An Antibody Fv on a Mor Domain Protein: What the Interface Asks For

The target is a Mor transcription activator domain-containing protein from Idiomarina, a relative of the Mor protein that switches on the middle genes of phage Mu. The sequence used here may be one domain of it.

Target sequence: MAIVTNSVWERELIAIVGEAGLLKLEDAWGGTYIHIHVTPQPELVEVIGQGAAQALTDEYGSFDIYIPTKLKRMKRNIAIRRDGKNTGVTLEALAAKYRLSTRRIKDILRETYDYNT

The binder is an antibody Fv, a heavy variable chain (HC) paired with a light one (LC). Residue numbers simply count along each chain as shown.

Starting design, HC then LC: VH: QVQLVQSGAEVKKPGSSVKVSCKASGGNFRRAVFSWVRQAPGQGLEWMGGILPLLGTANYAQKFQGRVTITADESTSTAYMELSSLRSEDTAVYYCARDSRPYTADDSYVIHGLGIWGQGTTVTVSS VL: QSALTQPASVSASPGQSITISCTGTSSDVIEYSPVSWYQQHPGKAPKLLIFDASYRASGVSHRFSGSKSGNTASLTISGLQAEDEADYYCSSSLGPFTEVFGTGTKVTVL

Predicted complex (target, then binder):
């Protein structure tokens, strides 16, 4: 299921590197600024692949850009809600799997979908 | 490599004008914010104004309002600063500098750090 | 007055750490605004060290670190080296296309 984001910056990044590319950027550098060189660098190509790295470089070469964390958190919460519907799954098992407190797991399971933070 | 190359040194008389150019190579010129910063001999850095070529919008420090004009030419990737009614205290090195962060539609325009600097242009105003 | 005030000079021996402060004349010049730090050697253009209070620019040594608390930003240079002898400026952006520089700090390596 595709994730709908209200962030203009997240939508722009998805258009350049794809949803999978953005998740890989978030896993590698989420919550930080990274420098995009004027040519695709090996580290960037390794993380998001040659095509996505070239596209990001074409648009933002020579700049520092912010890598968000919101899409990763949204996908994690959807996965928690999906797992929580399985028979026999405990709050403690979910807390261990997702490295969250049982209180936070319970809150996520009760929330209606909310894209905004 | 991304570089900013400025026009050469100028000697000017009081009351005249000077126009300094700043040619950018590399990067996305339209998304970059360009600032003009001067430094009088033995003094600190003084921000004069900046421009975003994408919007054509320039802002100026209050001290220079009415005397400075900052423009950008996308076809040549060149920013310009013109200072009029020159005085001896306008003798300084004039730098152009580019923000490290690109303009994006999600952000209010804010200068986040001038990561690329030109070599500077010395302007001497003497009678 | 919205000037950013820095100490005029700081000195220390090689290997020591120094901290340069940058204090705004009102709470809205540092606390709620992005802060940058620049190094300038004599006769050369400034070089960006830190942006957005604590992010190092590409290629800047990890010996340089930045922080912000209330209306004061700080630049720390650890493991002081001879080449760190330079002038240092903070800057803050108060709105669209608006920036102010601090008064500058001369660092001397003894």
């Amino acid at each position: 299921m595709a994730i709908v984001t209200n962030s203009v910056w997240e939508r722009e990044l998805i258009a350049i590197v794809g949803e999978a590319g953005l998740l890989k950027l978030e896993d590698a550098w989420g919550g930080t600024y990274i420098h995009i060189h004027v040519t695709p660098q090996p580290e960037l190509v390794e993380v998001i692949g040659q095509g996505a790295a070239q596209a990001l470089t074409d648009e933002y070469g020579s700049f520092d850009i912010y890598i968000p964390t919101k899409l990763k958190r949204m996908k994690r919460n959807i996965a928690i809600r999906r797992d929580g519907k399985n028979t026999g799954v405990t709050l403690e098992a979910l807390a261990a799997k997702y490295r969250l407190s049982t209180r936070r797991i319970k809150d996520i399971l009760r929330e209606t979908y909310d894209y905004n933070t | 490599q991304v570089q900013l190359v400025q026009s050469g040194a100028e000697v000017k008389k009081p009351g005249s004008s000077v126009k300094v150019s700043c040619k950018a190579s590399g990067g996305n010129f339209r998304r970059a914010v360009f600032s003009w910063v001067r430094q009088a001999p033995g003094q600190g850095l003084e921000w004069m104004g900046g421009i975003l070529p994408l919007l054509g919008t320039a802002n100026y420090a209050q001290k220079f309002q009415g005397r400075v004009t900052i423009t950008a030419d996308e076809s040549t990737s060149t920013a310009y600063m013109e200072l009029s009614s020159l005085r001896s205290e306008d003798t300084a090195v004039y730098y152009c500098a580019r923000d490290s962060r690109p303009y994006t539609a999600d952000d209010s325009y804010v200068i986040h750090g001038l990561g690329i600097w030109g070599q500077g242009t010395t302007v001497t105003v003497s009678s | 007055q919205s000037a950013l005030t820095q100490p005029a000079s700081v000195s220390a021996s090689p290997g020591q750490s120094i901290t340069i402060s940058c204090t705004g004349t009102s709470s809205d010049v540092i606390e709620y605004s992005p802060v940058s730090w620049y190094q300038q050697h004599p006769g050369k253009a400034p070089k960006l060290l830190i942006f957005d209070a604590s992010y190092r620019a590409s290629g800047v040594s990890h010996r340089f670190s930045g922080s912000k608390s209330g209306n004061t930003a700080s630049l720390t240079i650890s493991g002081l080296q001879a080449e760190d002898e330079a002038d240092y400026y903070c800057s803050s952006s108060l709105g669209p296309f608006t920036e102010v520089f601090g008064t500058g700090t001369k660092v001397t390596v003894l």

All structures and outcomes here are computed: a prediction model's judgment of the interface, not a laboratory test, labels each step. Whether any of these designs really binds is unknown.

The modelled site is a compact patch of helix and strand. Target Val8, Trp9 and Glu12 lie on one helix, and Asp58, Glu59 and Tyr60 on another. Thr32, Tyr33 and His35 belong to a strand, as do Ser62 through Tyr66. The patch is therefore rich in aromatic and greasy surface, with acidic residues close by. In the starting design, HC Arg31 in the first heavy loop (CDR-H1) forms salt bridges with target Glu12 and Glu59. The third heavy loop (CDR-H3) supplies much of the rest: HC Arg98 hydrogen-bonds to target Ser62, HC Ser100 pairs backbone to backbone with target Asp64, and HC Pro102 sits against target Tyr60, Phe63 and Ile65. On the light chain, LC Phe51, Tyr55 and Ser58 cover target Thr32, Tyr33, His35 and Asp64. Each step below is compared with the best design so far, which changes only when a step improves on it.

The first step is HC Ala105Ile, in CDR-H3, and it is predicted to be neutral. The alanine only grazes target Val8, while the larger isoleucine rests firmly against it. One more greasy contact at this edge apparently adds little by itself. The starting design remains the reference.

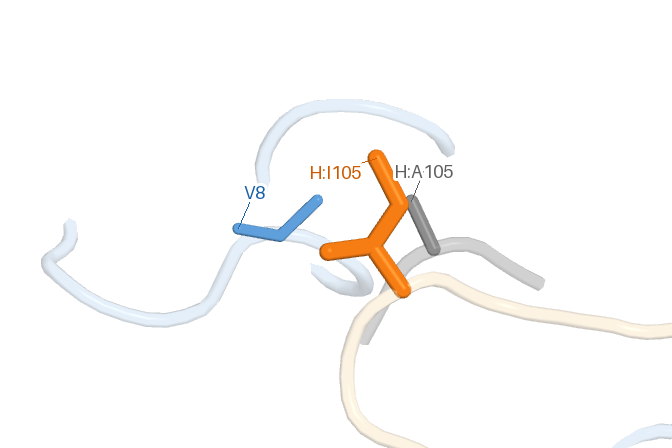
HC Ala105Ile beside target Val8, with the old side chain in gray, the new one in orange and the target in blue. Throughout, dashed lines are the polar contacts of just the one model drawn; the text counts only contacts that most of the models share.

The second step joins HC Thr104Ile + LC Tyr55Phe, and the modelled interface improves. HC residue 104, in CDR-H3, touches target Trp9 both before and after, but isoleucine offers that ring a fully nonpolar side chain. LC residue 55, in the second light loop (CDR-L2), lies on target Thr32 and Tyr33 in both versions; phenylalanine keeps the aromatic ring and drops a hydroxyl that made no recorded hydrogen bond. The gain comes despite a loss, since HC Asp106 gives up its contacts with target Trp9. A likely reason is the greater greasiness of both side chains, though the two substitutions are not separated. This pair is carried forward.

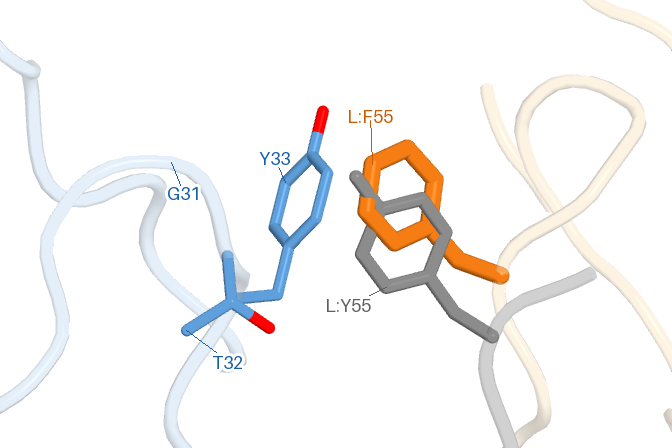
LC Tyr55Phe next to target Gly31, Thr32 and Tyr33.

Next comes HC Arg101Val, in the middle of CDR-H3, and the calculation favors it. Arginine and valine both lie against target Tyr33, so the contact survives while a long, charged side chain gives way to a short, nonpolar one. That probably suits an aromatic neighbor with no acidic partner recorded for the arginine. HC Arg31 also gains a hydrogen bond to target Tyr60. The design with Val101 becomes the best so far.

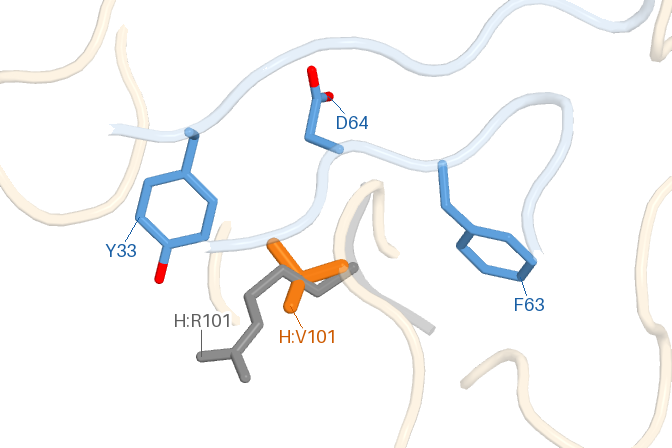
HC Arg101Val near target Tyr33, Phe63 and Asp64.

HC Arg98Asn + HC Ile104Val follows, and it is predicted to be strongly deleterious. HC Arg98 had hydrogen bonds to the side chain and backbone of target Ser62 and also lay against target Phe63; the shorter asparagine holds no steady contact with the target. HC Val104 still reaches target Trp9. The hydrogen bond from HC Arg31 to target Tyr60 disappears too, while HC Gln1 picks up a minor contact with target Val38. The contacts point to the loss of the long arginine as the likelier cause, but the pair was not split. The best design so far keeps Arg98 and Ile104.

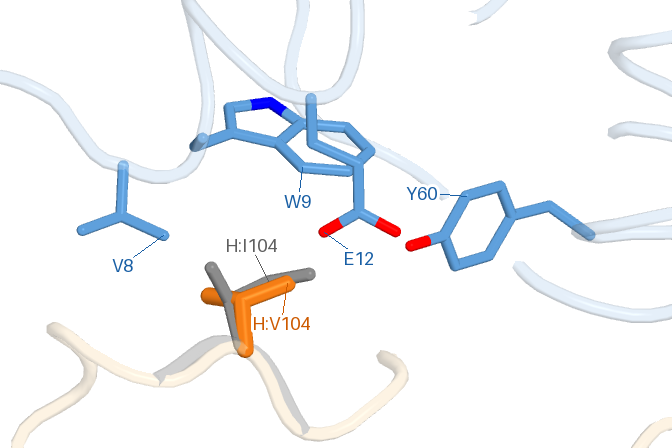
HC Ile104Val facing target Val8, Trp9, Glu12 and Tyr60.

The following step returns to the middle of CDR-H3 with HC Val101Tyr, which the calculation disfavors. Tyrosine keeps the contact with target Tyr33 and adds one with target Asp64, so a simple tally of neighbors would suggest a gain. The bulk of the new ring may cost more than its extra contact returns. Val101 stays.

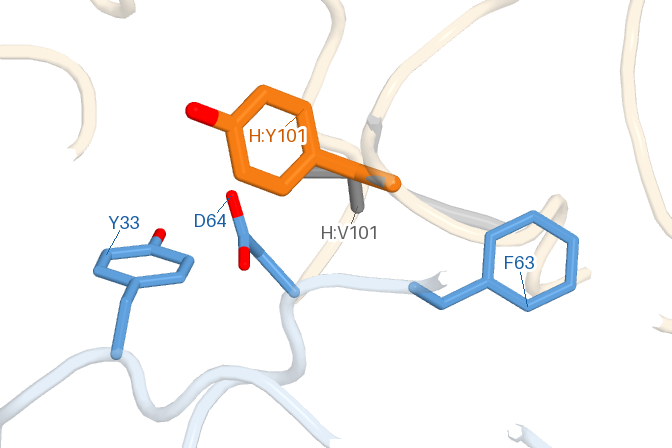
HC Val101Tyr near target Tyr33, Phe63 and Asp64.

HC Arg31Tyr + HC Ile104Asn is the next step, and the modelled interface deteriorates severely. Before it, HC Arg31 bridges to target Glu12 and bonds to target Tyr60, while HC Ile104 covers target Trp9. Afterwards the model cannot place either new side chain with confidence, so there are no reliable contacts to read. One substitution removes a positive charge facing acidic residues, and the other puts a polar group against a greasy ring. Either could plausibly hurt, and the step does not say which does. Both original residues are kept.

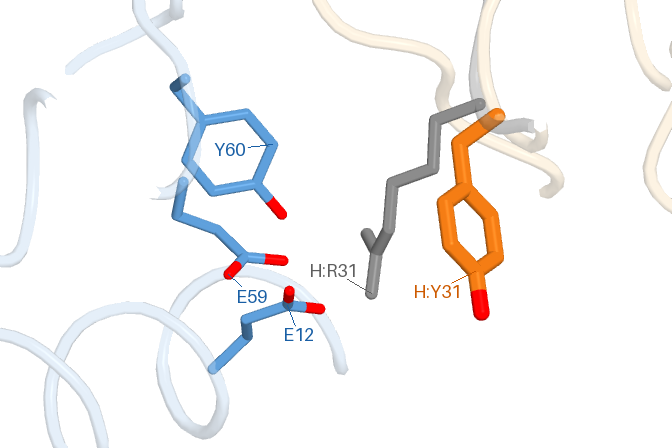
HC Arg31Tyr laid onto the earlier design's pose, with target Glu12, Glu59 and Tyr60.

HC Ala105Ile is now tried again, this time on the improved background, and it is once more predicted to be neutral. Here even the larger side chain only brushes target Val8, much as alanine did. With so little change in contact, an unchanged outcome is unsurprising. Alanine remains at 105.

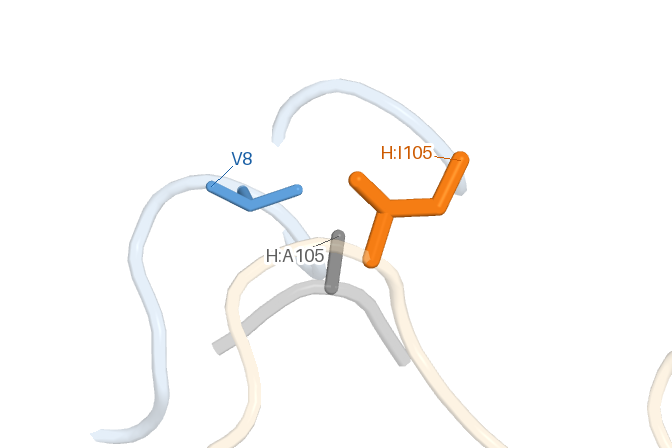
HC Ala105Ile beside target Val8 in the improved background.

HC Ser100Val, also in CDR-H3, makes no real difference to the prediction. Residue 100 pairs with target Asp64 through its backbone and lies close against it, and both features persist with valine. Because the hydrogen bond does not depend on the side chain, the swap probably has little to disturb. Ser100 is retained.

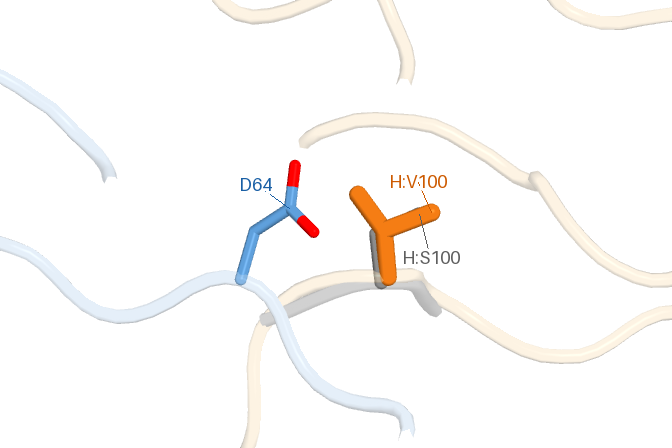
HC Ser100Val at target Asp64.

The next step pairs HC Pro102Ile + LC Phe55Ile, and it is heavily disfavored. HC Pro102 had been nestled among target Tyr60, Phe63 and Ile65, and LC Phe55 against target Thr32 and Tyr33. Neither isoleucine receives a dependable position in the model. Both replacements are greasy, so greasiness alone evidently does not satisfy these two places together; the loss of proline's rigidity, of the aromatic ring, or of both may be to blame. Pro102 and Phe55 stay.

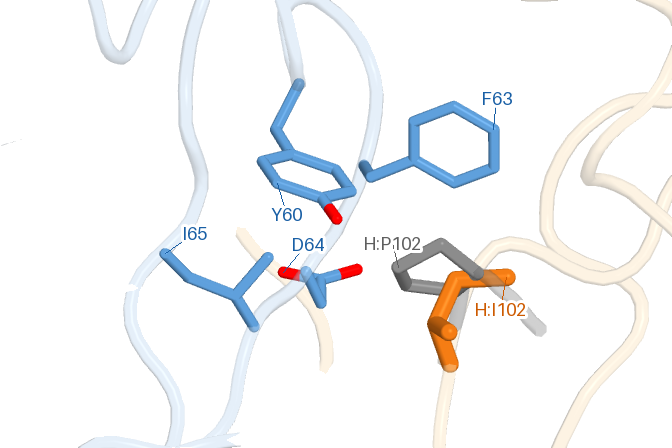
HC Pro102Ile laid onto the earlier design's pose, with target Tyr60, Phe63, Asp64 and Ile65.

HC Val101Ile is a gentler test of the position beside target Tyr33, and it is predicted to be deleterious. Like tyrosine before it, isoleucine holds target Tyr33 and adds target Asp64, yet the outcome is worse. Since isoleucine is only slightly larger than valine, room at this spot may be tight. Val101 is kept.

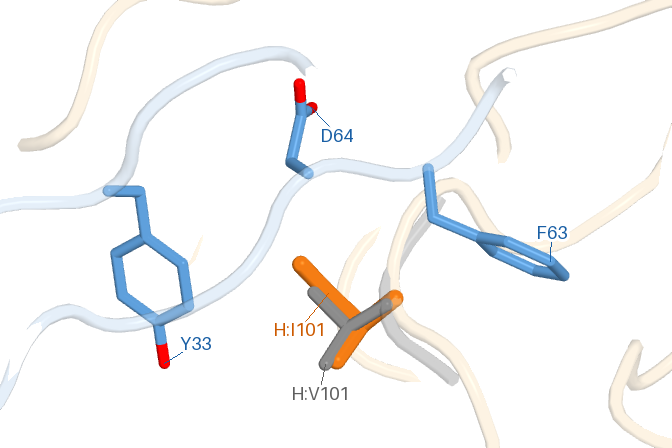
HC Val101Ile near target Tyr33, Phe63 and Asp64.

LC Gly95His + LC Pro96Ala, in the third light loop (CDR-L3), comes next and is predicted to be neutral. Neither position has a steady contact with the target before or after the change. Residues this far from the partner have little direct means of altering the interface. The best design so far is unchanged.

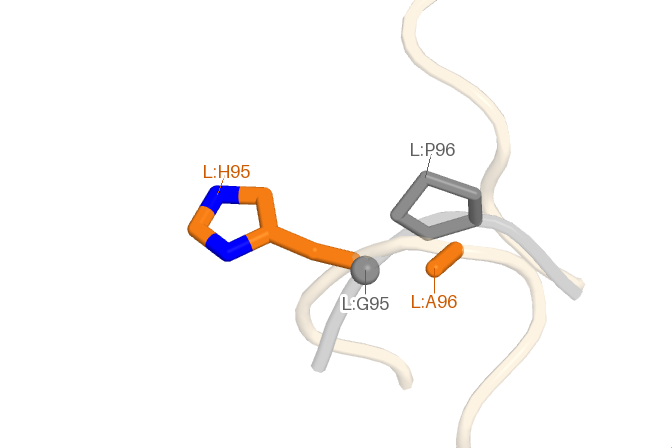
LC Gly95His and LC Pro96Ala, with no target residue close enough to be drawn.

The next step is HC Arg31His + HC Ala105Ile, and the modelled interface improves. HC Arg31 loses its salt bridge to target Glu12 and its hydrogen bond to target Tyr60. In their place, HC His31 hydrogen-bonds to target Glu59 and lies against Glu59, Tyr60 and Phe63. Around it, HC Asn28 gains a side-chain hydrogen bond to the backbone of target Glu59, and HC Arg30 forms a salt bridge with the same glutamate. HC Ile105 now reaches target Trp9, Ile65 and Tyr66, while HC Ala32 leaves target Phe63. Ala105Ile alone was neutral on this very background, so the gain appears to need histidine, either by itself or in concert with isoleucine. Histidine can both hydrogen-bond and stack, which may suit a glutamate set among aromatic rings. Both substitutions are carried forward.

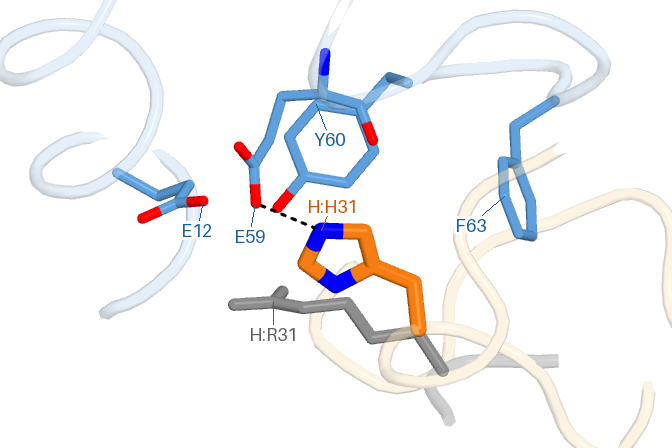
HC Arg31His among target Glu12, Glu59, Tyr60 and Phe63.

HC Val33Ala, in CDR-H1, then proves neutral in the calculation. Neither side chain has a steady contact with the target, so trimming this one removes nothing visible from the interface. Val33 remains.

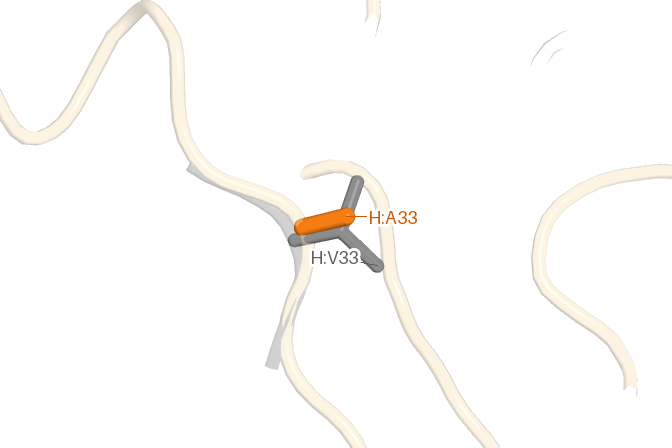
HC Val33Ala, with no target residue close enough to be drawn.

HC Val101Pro follows, and it is predicted to be strongly deleterious. Valine rests on target Tyr33, whereas proline cannot be placed confidently. Proline restricts the backbone, which may not suit the loop at this point. Val101 stays.

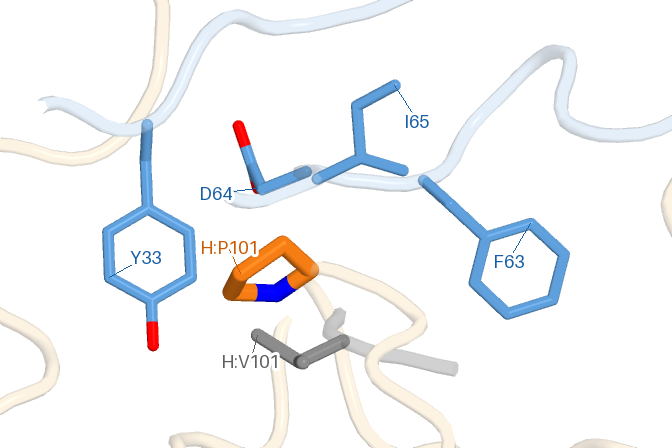
HC Val101Pro laid onto the earlier design's pose, with target Tyr33, Phe63, Asp64 and Ile65.

The overall best is therefore the design from the Arg31His + Ala105Ile step. It differs from the start by HC Arg31His, Arg101Val, Thr104Ile and Ala105Ile, and LC Tyr55Phe. It is predicted to be far better than the starting design, with moderate confidence in its modelled interface.

Best design, HC then LC: VH: QVQLVQSGAEVKKPGSSVKVSCKASGGNFRHAVFSWVRQAPGQGLEWMGGILPLLGTANYAQKFQGRVTITADESTSTAYMELSSLRSEDTAVYYCARDSVPYIIDDSYVIHGLGIWGQGTTVTVSS VL: QSALTQPASVSASPGQSITISCTGTSSDVIEYSPVSWYQQHPGKAPKLLIFDASFRASGVSHRFSGSKSGNTASLTISGLQAEDEADYYCSSSLGPFTEVFGTGTKVTVL

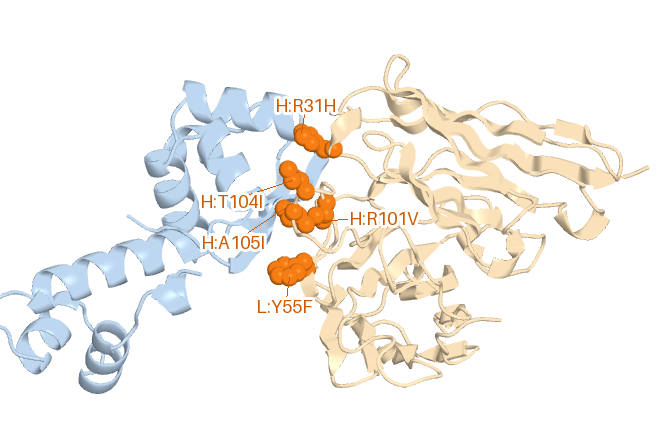
The whole complex, with the target in pale blue, the binder in pale orange and the side chains that differ from the start as orange spheres.

What does this target want from a binder? The predictions favor a CDR-H3 that is mostly greasy and closely fitted. At HC 101, beside target Tyr33, a small nonpolar valine does best: arginine, tyrosine, isoleucine and proline all fare worse. At HC 104, isoleucine suits target Trp9 and came in with an improvement; valine and asparagine appeared only in failing pairs, so their own effects remain uncertain. HC Pro102, amid target Tyr60, Phe63 and Ile65, and an aromatic residue at LC 55, over Thr32 and Tyr33, are best left alone, since replacing both with isoleucine was costly.

Polar contacts matter at particular points. HC Arg98 should probably be kept for its hydrogen bonds to target Ser62, though its loss was tested only alongside another change. Near target Glu59, the predictions favor histidine at HC 31, with HC Asn28 and Arg30 in support; isoleucine at HC 105 helps, if at all, only in that company. HC 100 tolerates valine because its backbone makes the key bond, and HC 33, like LC 95 and 96 changed together, offers little to gain. Above all, avoid adding bulk merely to collect contacts: at HC 101, two larger side chains touched more of the target and were still predicted to be worse.